# Swapping side chains on a minibinder against an HMG box protein

The HMG box domain-containing protein of Acrobeloides nanus posed a problem of mixed chemistry. Its long, mostly helical site interspersed aromatic and other nonpolar side chains with charges of both signs, so a binder had to cover greasy patches while accommodating their polar neighbours.

Target sequence: MVRVKFVATNKNDSSTPGTSQLKLISKKPLPPKGAYKYWYDEHYKENFQHAQMIRKTKDNWDAYFAKRCQHLYERLKPEEKAKYKKLAEDDMARFLKEHAAFQKEQEQKEQDITNTEKNE

Starting minibinder, with 94 residues and two helices: VSSDESELDEDDWMLTEEELAEMYKSFEEEFEEMLKMMKLLEELEQKGPGSPAQKELAAALMQYLDDMMEEFQKNMQFYMEQLELAEKRRRKQQ

All structures and changes in binding were computed, and none was confirmed by measurement. Residues below are the binder's unless marked as the target's.

## p.Ala60Gly/p.Glu71Ala

In the second helix, Ala60 rested on target Phe95 and Glu71 on target Tyr36. In the p.Ala60Gly/p.Glu71Ala mutant, the predicted bond with the target was far weaker than in the starting design, which remained the running best. No reliable pose emerged. Both swaps removed packing atoms, and glycine may also have loosened the helix.

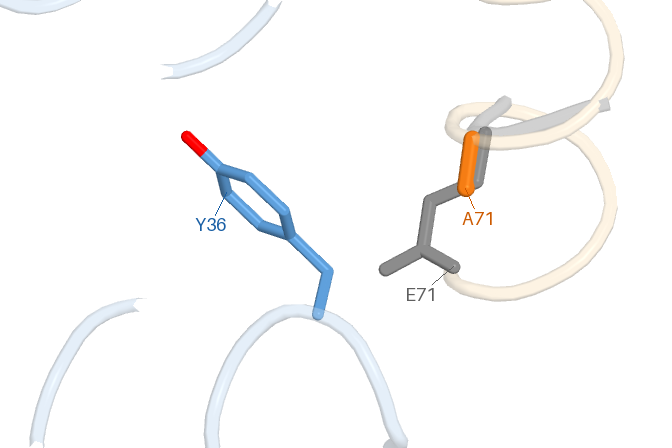
p.Glu71Ala near target Tyr36, overlaid on the earlier pose, with the old side chain gray, the new one orange and the target's residues blue. These views use one predicted model apiece and draw its polar contacts as dashes; only those that persist from model to model count as bonds in the text.

## p.Met14Ala/p.Ala60Pro

Loop residue Met14 grazed target Arg75, while Ala60 lay against target Phe95. For the binder carrying p.Met14Ala/p.Ala60Pro, modelled association was disfavored relative to the running best. Its placement was uncertain, but proline, lacking a backbone amide hydrogen, may have distorted the helix.

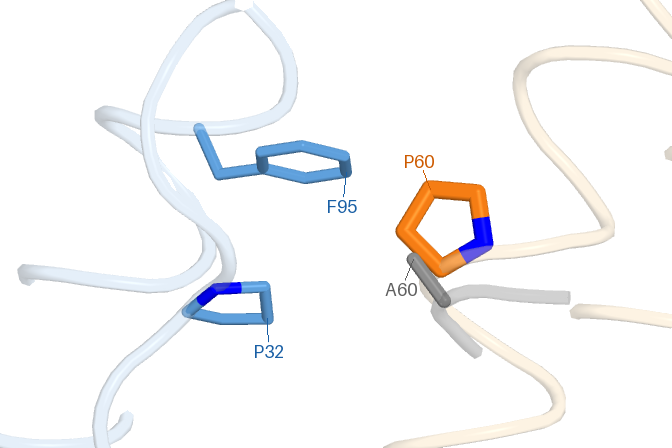
p.Ala60Pro beside target Pro32 and Phe95.

## p.Met37Phe/p.Leu57Tyr

First-helix Met37 brushed target Met92, and second-helix Leu57 nestled against target Phe95 and His99. The predicted affinity conferred by p.Met37Phe/p.Leu57Tyr trailed far behind that of the running best. Without a dependable structure, crowding by the rigid rings was only a possibility.

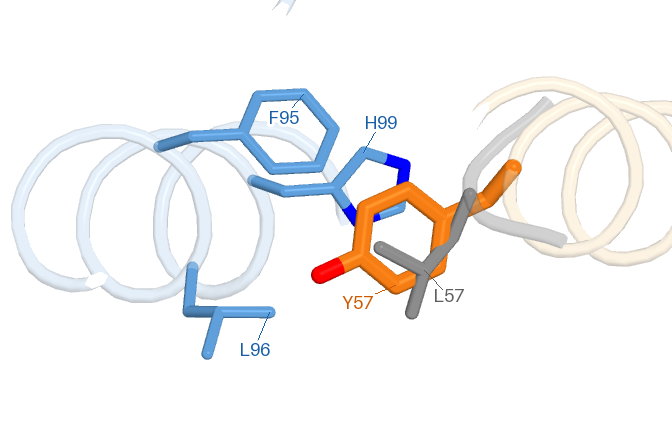
p.Leu57Tyr overlaid on the earlier pose, near target Phe95, Leu96 and His99.

## p.Asp11Glu/p.Leu57Val

Loop residue Asp11 scarcely reached target Arg75, while Leu57 met target Phe95 and His99. Within the binder, p.Asp11Glu/p.Leu57Val sharply decreased predicted affinity. The new contacts were unresolved; valine, shorter and less suited to helices, may have replaced leucine poorly.

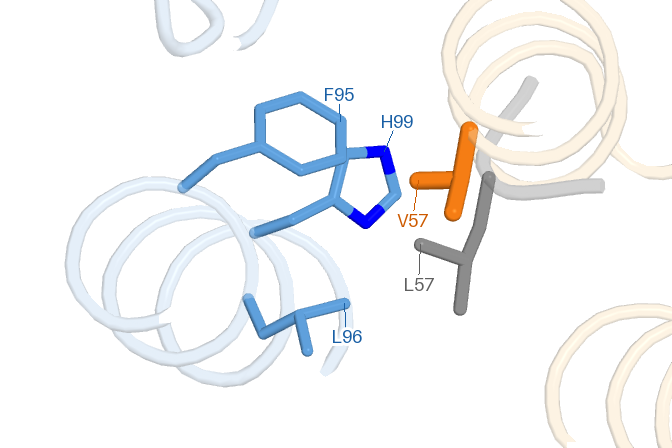
p.Leu57Val with target Phe95, Leu96 and His99.

## p.Glu56Asp/p.Glu71Gln

Second-helix Glu56 formed a salt bridge with target Lys28, and Glu71 leaned on target Tyr36. In the p.Glu56Asp/p.Glu71Gln mutant, predicted binding was stronger, making it the running best. Asp56 kept the bridge, while Gln71 kept the packing and added a hydrogen bond to target Gln70. That bond plausibly helped, although neither swap was tested alone.

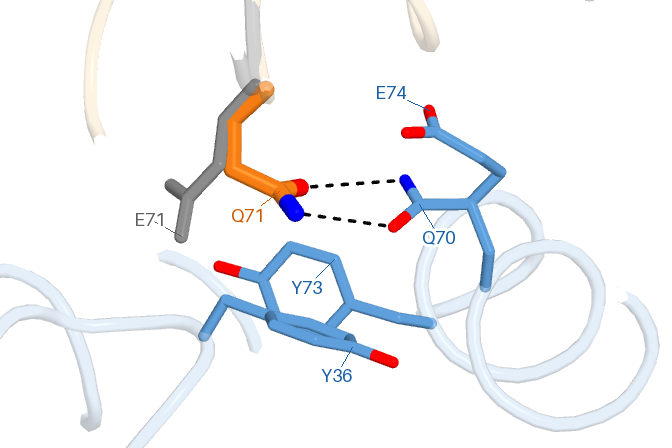
p.Glu71Gln among target Tyr36, Gln70, Tyr73 and Glu74.

## p.Glu22Leu/p.Ala60Trp

First-helix Glu22 touched target Pro78, and Ala60 target Phe95. For the binder carrying p.Glu22Leu/p.Ala60Trp, computed association was strongly disfavored relative to the running best. No convincing complex resulted, perhaps because tryptophan could not fit where a methyl group had sat.

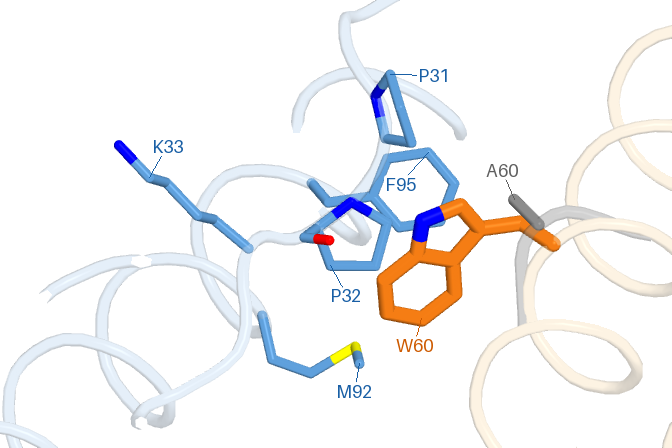
p.Ala60Trp overlaid on the earlier pose, near target Pro32, Met92 and Phe95.

## p.Asp56Asn/p.Gln71Phe

Asp56 paired with target Lys28, and Gln71 engaged target Tyr36 and Gln70. The expected affinity conferred by p.Asp56Asn/p.Gln71Phe fell far below that of the running best. The pose was uncertain, but losing aspartate's charge, glutamine's hydrogen bonding or both could have been costly.

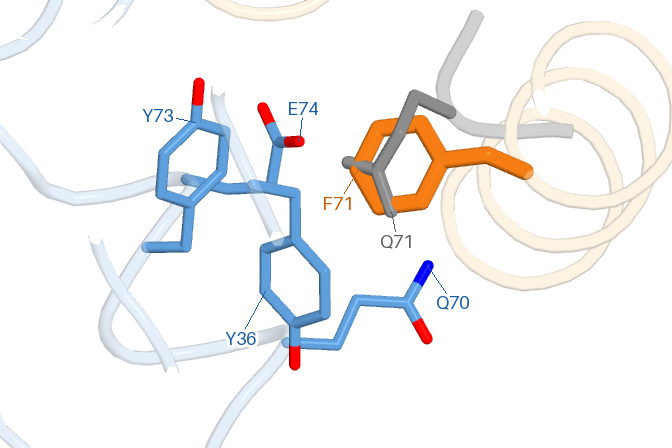
p.Gln71Phe with target Tyr36, Gln70, Tyr73 and Glu74.

## p.Leu15Met/p.Leu61Tyr

Loop residue Leu15 skimmed target Arg75, while second-helix Leu61 pressed against target Met92 and Phe95. The p.Leu15Met/p.Leu61Tyr change greatly decreased predicted affinity. No trustworthy contacts emerged; tyrosine's bulk and hydroxyl may have suited this nonpolar patch poorly.

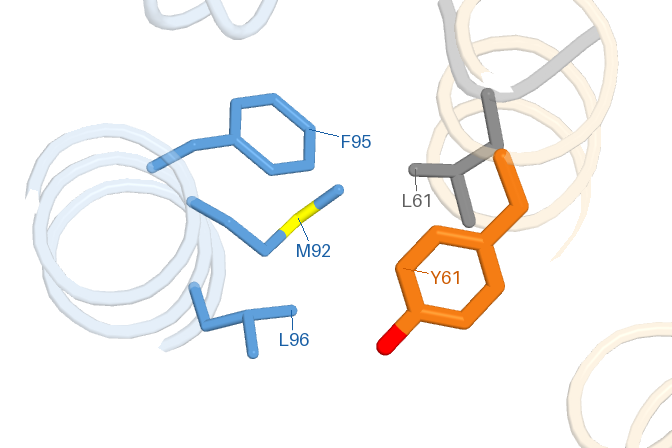
p.Leu61Tyr beside target Met92, Phe95 and Leu96.

## p.Ala60Tyr/p.Gln71Phe

Ala60 faced target Phe95, and Gln71 contacted target Tyr36 and Gln70. In the p.Ala60Tyr/p.Gln71Phe mutant, modelled binding was far weaker than in the running best, with no settled pose. Crowding at position 60 or loss of the amide at 71 could have contributed.

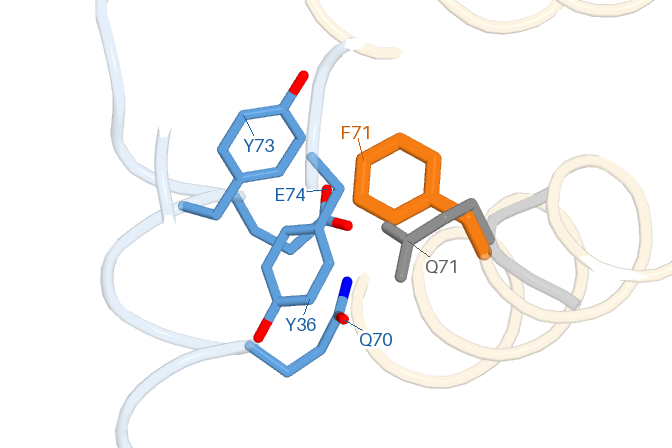
p.Gln71Phe overlaid on the earlier pose, near target Tyr36 and Gln70.

## p.Glu30Leu/p.Glu33Lys

In the first helix, Glu30 grazed target Lys85, and Glu33 sat near the like charge of target Glu89. For the binder carrying p.Glu30Leu/p.Glu33Lys, predicted association was heavily disfavored relative to the running best. Lys33 gained a salt bridge to target Glu89, Leu30 found no steady partner, and Tyr64 lost target Gly34. The contacts did not explain so large a drop.

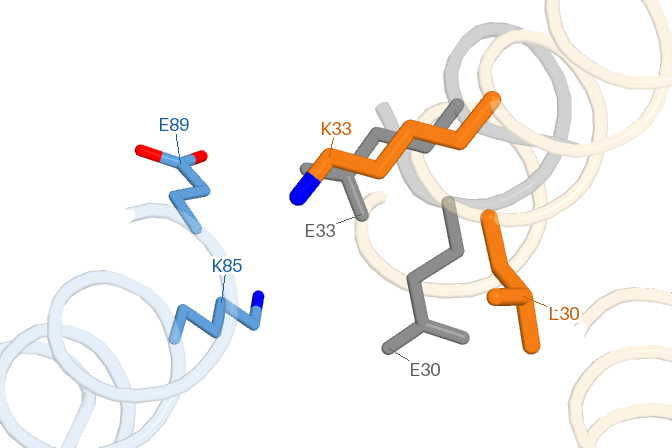
p.Glu30Leu/p.Glu33Lys with target Lys85 and Glu89.

## p.Glu30Trp/p.Tyr64Gln

Glu30 lightly touched target Lys85, whereas second-helix Tyr64 covered target Pro32, Gly34 and Met92. The computed affinity conferred by p.Glu30Trp/p.Tyr64Gln trailed that of the running best by a wide margin. The binder could not be placed reliably. Losing the broad ring may have hurt, as may replacing Glu30 again.

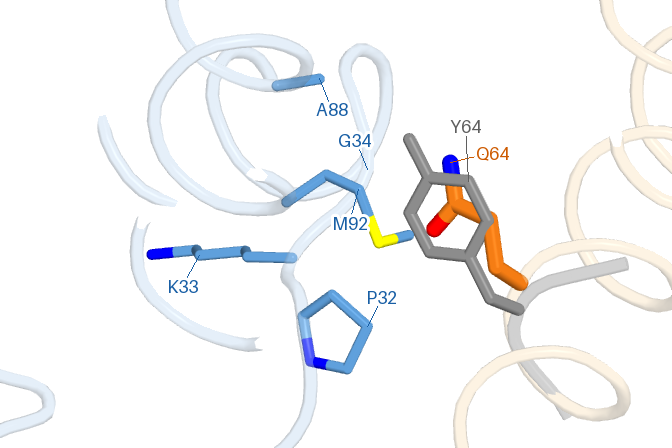
p.Tyr64Gln overlaid on the earlier pose, near target Pro32, Gly34 and Met92.

## p.Ser51Gln/p.Asp56Trp

Loop residue Ser51 brushed target Gln103, and Asp56 bridged to target Lys28. The p.Ser51Gln/p.Asp56Trp change decreased predicted affinity. Gln51 stayed marginal, while Trp56 lay against target Lys28 and Pro31, suggesting that packing did not repay the lost charge pair.

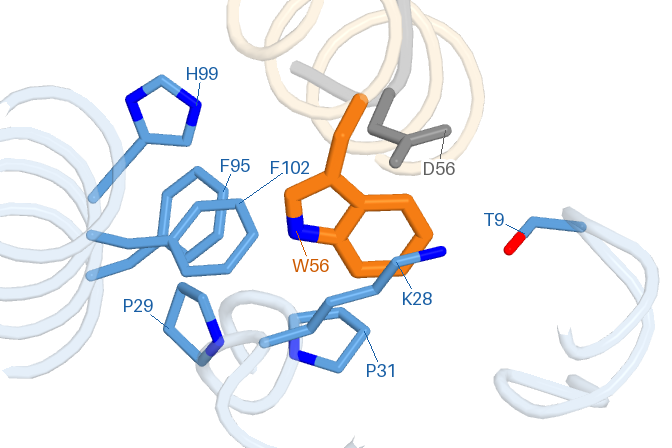
p.Asp56Trp near target Lys28, Pro31 and Phe95.

## p.Asp12Asn/p.Phe78Tyr

Loop residue Asp12 just reached target Arg75, and second-helix Phe78 rested on target Glu74. In the p.Asp12Asn/p.Phe78Tyr mutant, predicted binding was about as strong as in the running best, which was retained. Asn12 made a backbone hydrogen bond with target Arg75, and Tyr78 met target His71. Both swaps roughly preserved shape, perhaps explaining the tolerance.

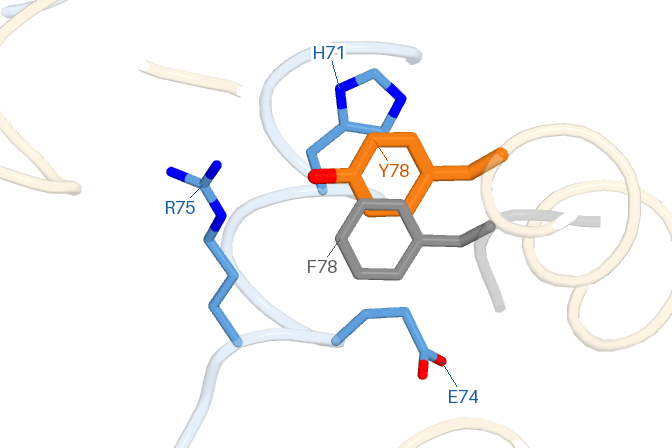
p.Phe78Tyr with target His71, Glu74 and Arg75.

## p.Glu7Met/p.Leu15Tyr

In the opening loop, Glu7 had no steady partner and Leu15 skimmed target Arg75. For the binder carrying p.Glu7Met/p.Leu15Tyr, modelled association was disfavored relative to the running best. Met7 reached target Tyr64, while Tyr15 lay on target Arg75 and hydrogen-bonded to the backbone of target His71. However, the pose shifted and Gln71 left target Tyr36, possibly outweighing those gains.

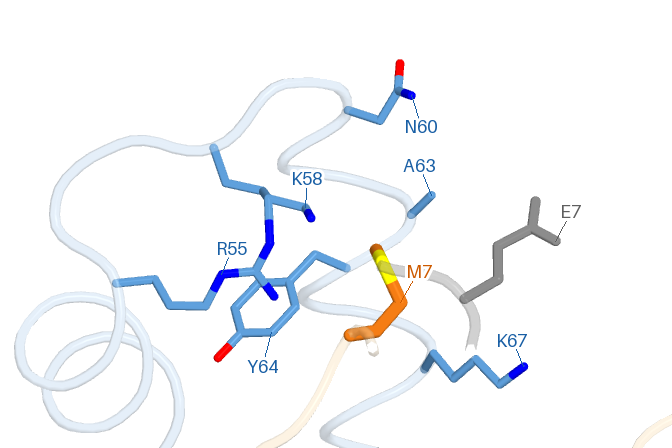
p.Glu7Met near target Tyr64 and Lys67, with the old binder overlaid on the new pose.

## p.Ala60Trp/p.Phe78His

Ala60 adjoined target Phe95, and Phe78 target Glu74. The predicted affinity conferred by p.Ala60Trp/p.Phe78His lagged far behind that of the running best. No credible pose emerged, again consistent with too little room at position 60.

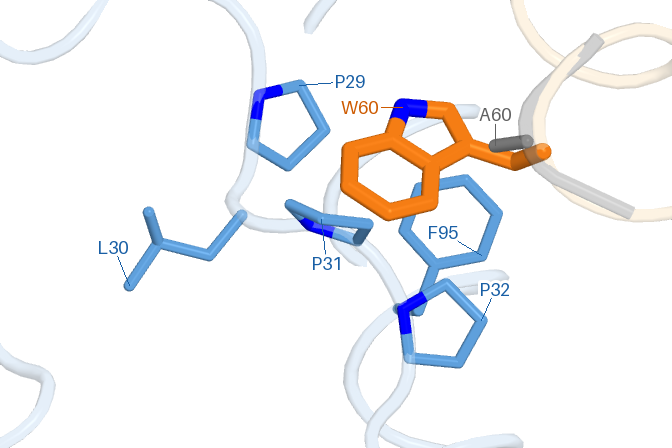
p.Ala60Trp overlaid on the earlier pose, near target Pro31, Pro32 and Phe95.

## p.Glu7Trp/p.Ala53Leu

Glu7 lacked a lasting contact; second-helix Ala53 touched target Phe102 and Gln103 and made a backbone hydrogen bond with target His99. The p.Glu7Trp/p.Ala53Leu change left predicted affinity essentially unaltered and was not kept. Trp7 grazed target Ile54 and Tyr64, while Leu53 retained alanine's contacts and reached target Gln106, apparently too little to matter.

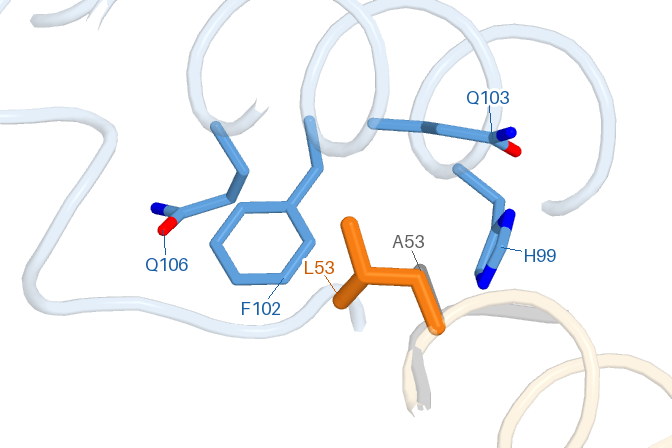
p.Ala53Leu with target His99, Phe102, Gln103 and Gln106.

## p.Ala53Tyr/p.Gln82Thr

Ala53 met target His99, Phe102 and Gln103, while Gln82, farther along the same helix, had no steady partner. In the p.Ala53Tyr/p.Gln82Thr mutant, predicted binding was stronger, and it became the running best. Tyr53 additionally reached target Gln106, Glu107 and Glu110, hydrogen-bonding to the last. Thr82 made no stable contact, so tyrosine's length and polar tip offered the likelier explanation, though that swap was not isolated.

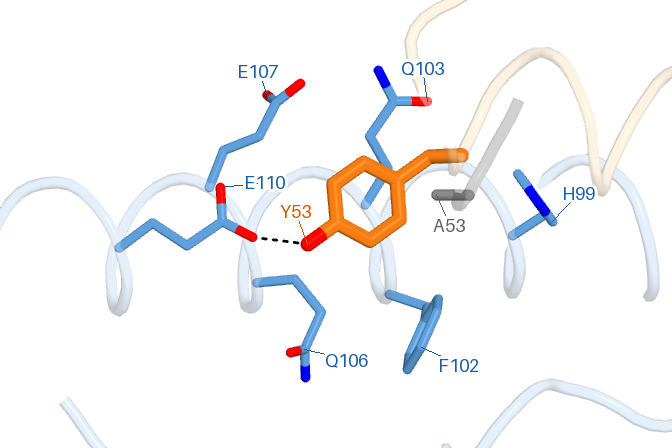
p.Ala53Tyr along target Phe102, Gln103, Gln106, Glu107 and Glu110.

## p.Glu29Asp/p.Ala60Trp

First-helix Glu29 formed a salt bridge with target Lys85, and Ala60 still touched target Phe95. For the binder carrying p.Glu29Asp/p.Ala60Trp, computed association was strongly disfavored relative to the running best. The geometry was unresolved; tryptophan's bulk was again suspect, though the shorter acid might also have strained the bridge.

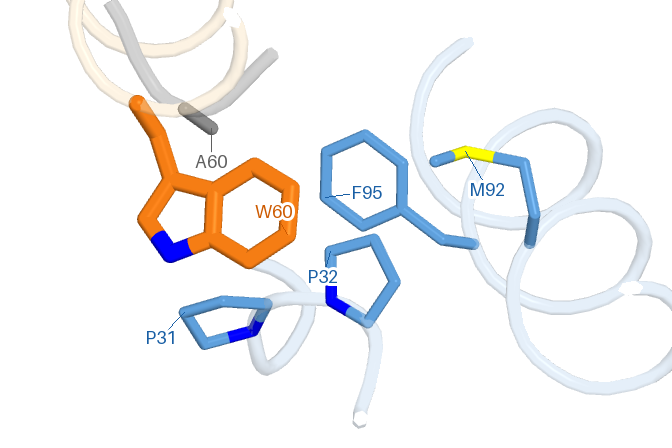
p.Ala60Trp among target Pro31, Pro32, Met92 and Phe95.

## p.Asn75Ala/p.Phe78Val

Second-helix Asn75 hydrogen-bonded to target Glu74, and Phe78 now lay across target His71, Glu74 and Arg75. The p.Asn75Ala/p.Phe78Val change increased predicted affinity and was kept. Ala75 still touched target Glu74 without the hydrogen bond, and Val78 met target Gln70, His71 and Glu74. Elsewhere, Leu8 reached target Lys67, Trp13 replaced Asp12 in backbone hydrogen bonding with target Arg75, and Glu19 switched its salt bridge from target Arg75 to target Lys77. Smaller side chains may have let the surfaces settle together, and alanine may have steadied the helix.

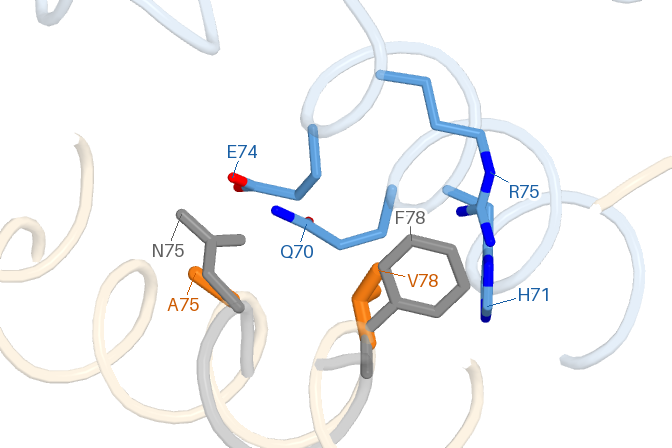
p.Asn75Ala/p.Phe78Val with target Gln70, His71, Glu74 and Arg75.

## The resulting design

The overall best carried p.Ala53Tyr/p.Glu56Asp/p.Glu71Gln/p.Asn75Ala/p.Phe78Val/p.Gln82Thr and was predicted to bind far better than the starting design. In its confidently modelled interface, Thr82 also hydrogen-bonded to target Arg75.

Final sequence: VSSDESELDEDDWMLTEEELAEMYKSFEEEFEEMLKMMKLLEELEQKGPGSPYQKDLAAALMQYLDDMMEQFQKAMQVYMETLELAEKRRRKQQ

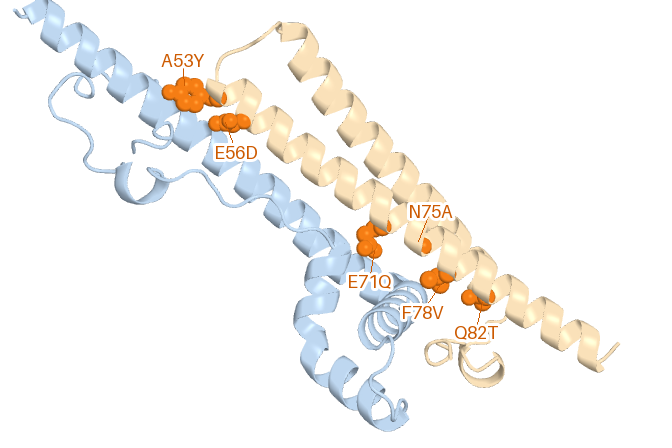
The final complex, with the target pale blue, the binder pale orange and side chains differing from the start as orange spheres.

## What this target wanted from a binder

The predictions favored preserving the second helix's packing face: Leu57, Ala60 and Leu61 around target Phe95, and Tyr64 over target Pro32 and Met92. Around it, they favored an acid at 56 for target Lys28, glutamine at 71 for target Tyr36 and Gln70, a long, polar-tipped ring at 53 reaching target Glu110, and compact nonpolar residues at 75 and 78. Trp13 added packing around target His71 and Arg75, while Glu19 and Glu29 paired with target lysines.

Because swaps came in pairs, individual preferences remained inferences. The predictions argued against glycine, proline or large rings at 60, replacing Leu57, Leu61 or Tyr64, neutralizing position 56, and placing phenylalanine at 71 or nonpolar residues at 30. Nor did they favor adding contacts when the established packing shifted along with them.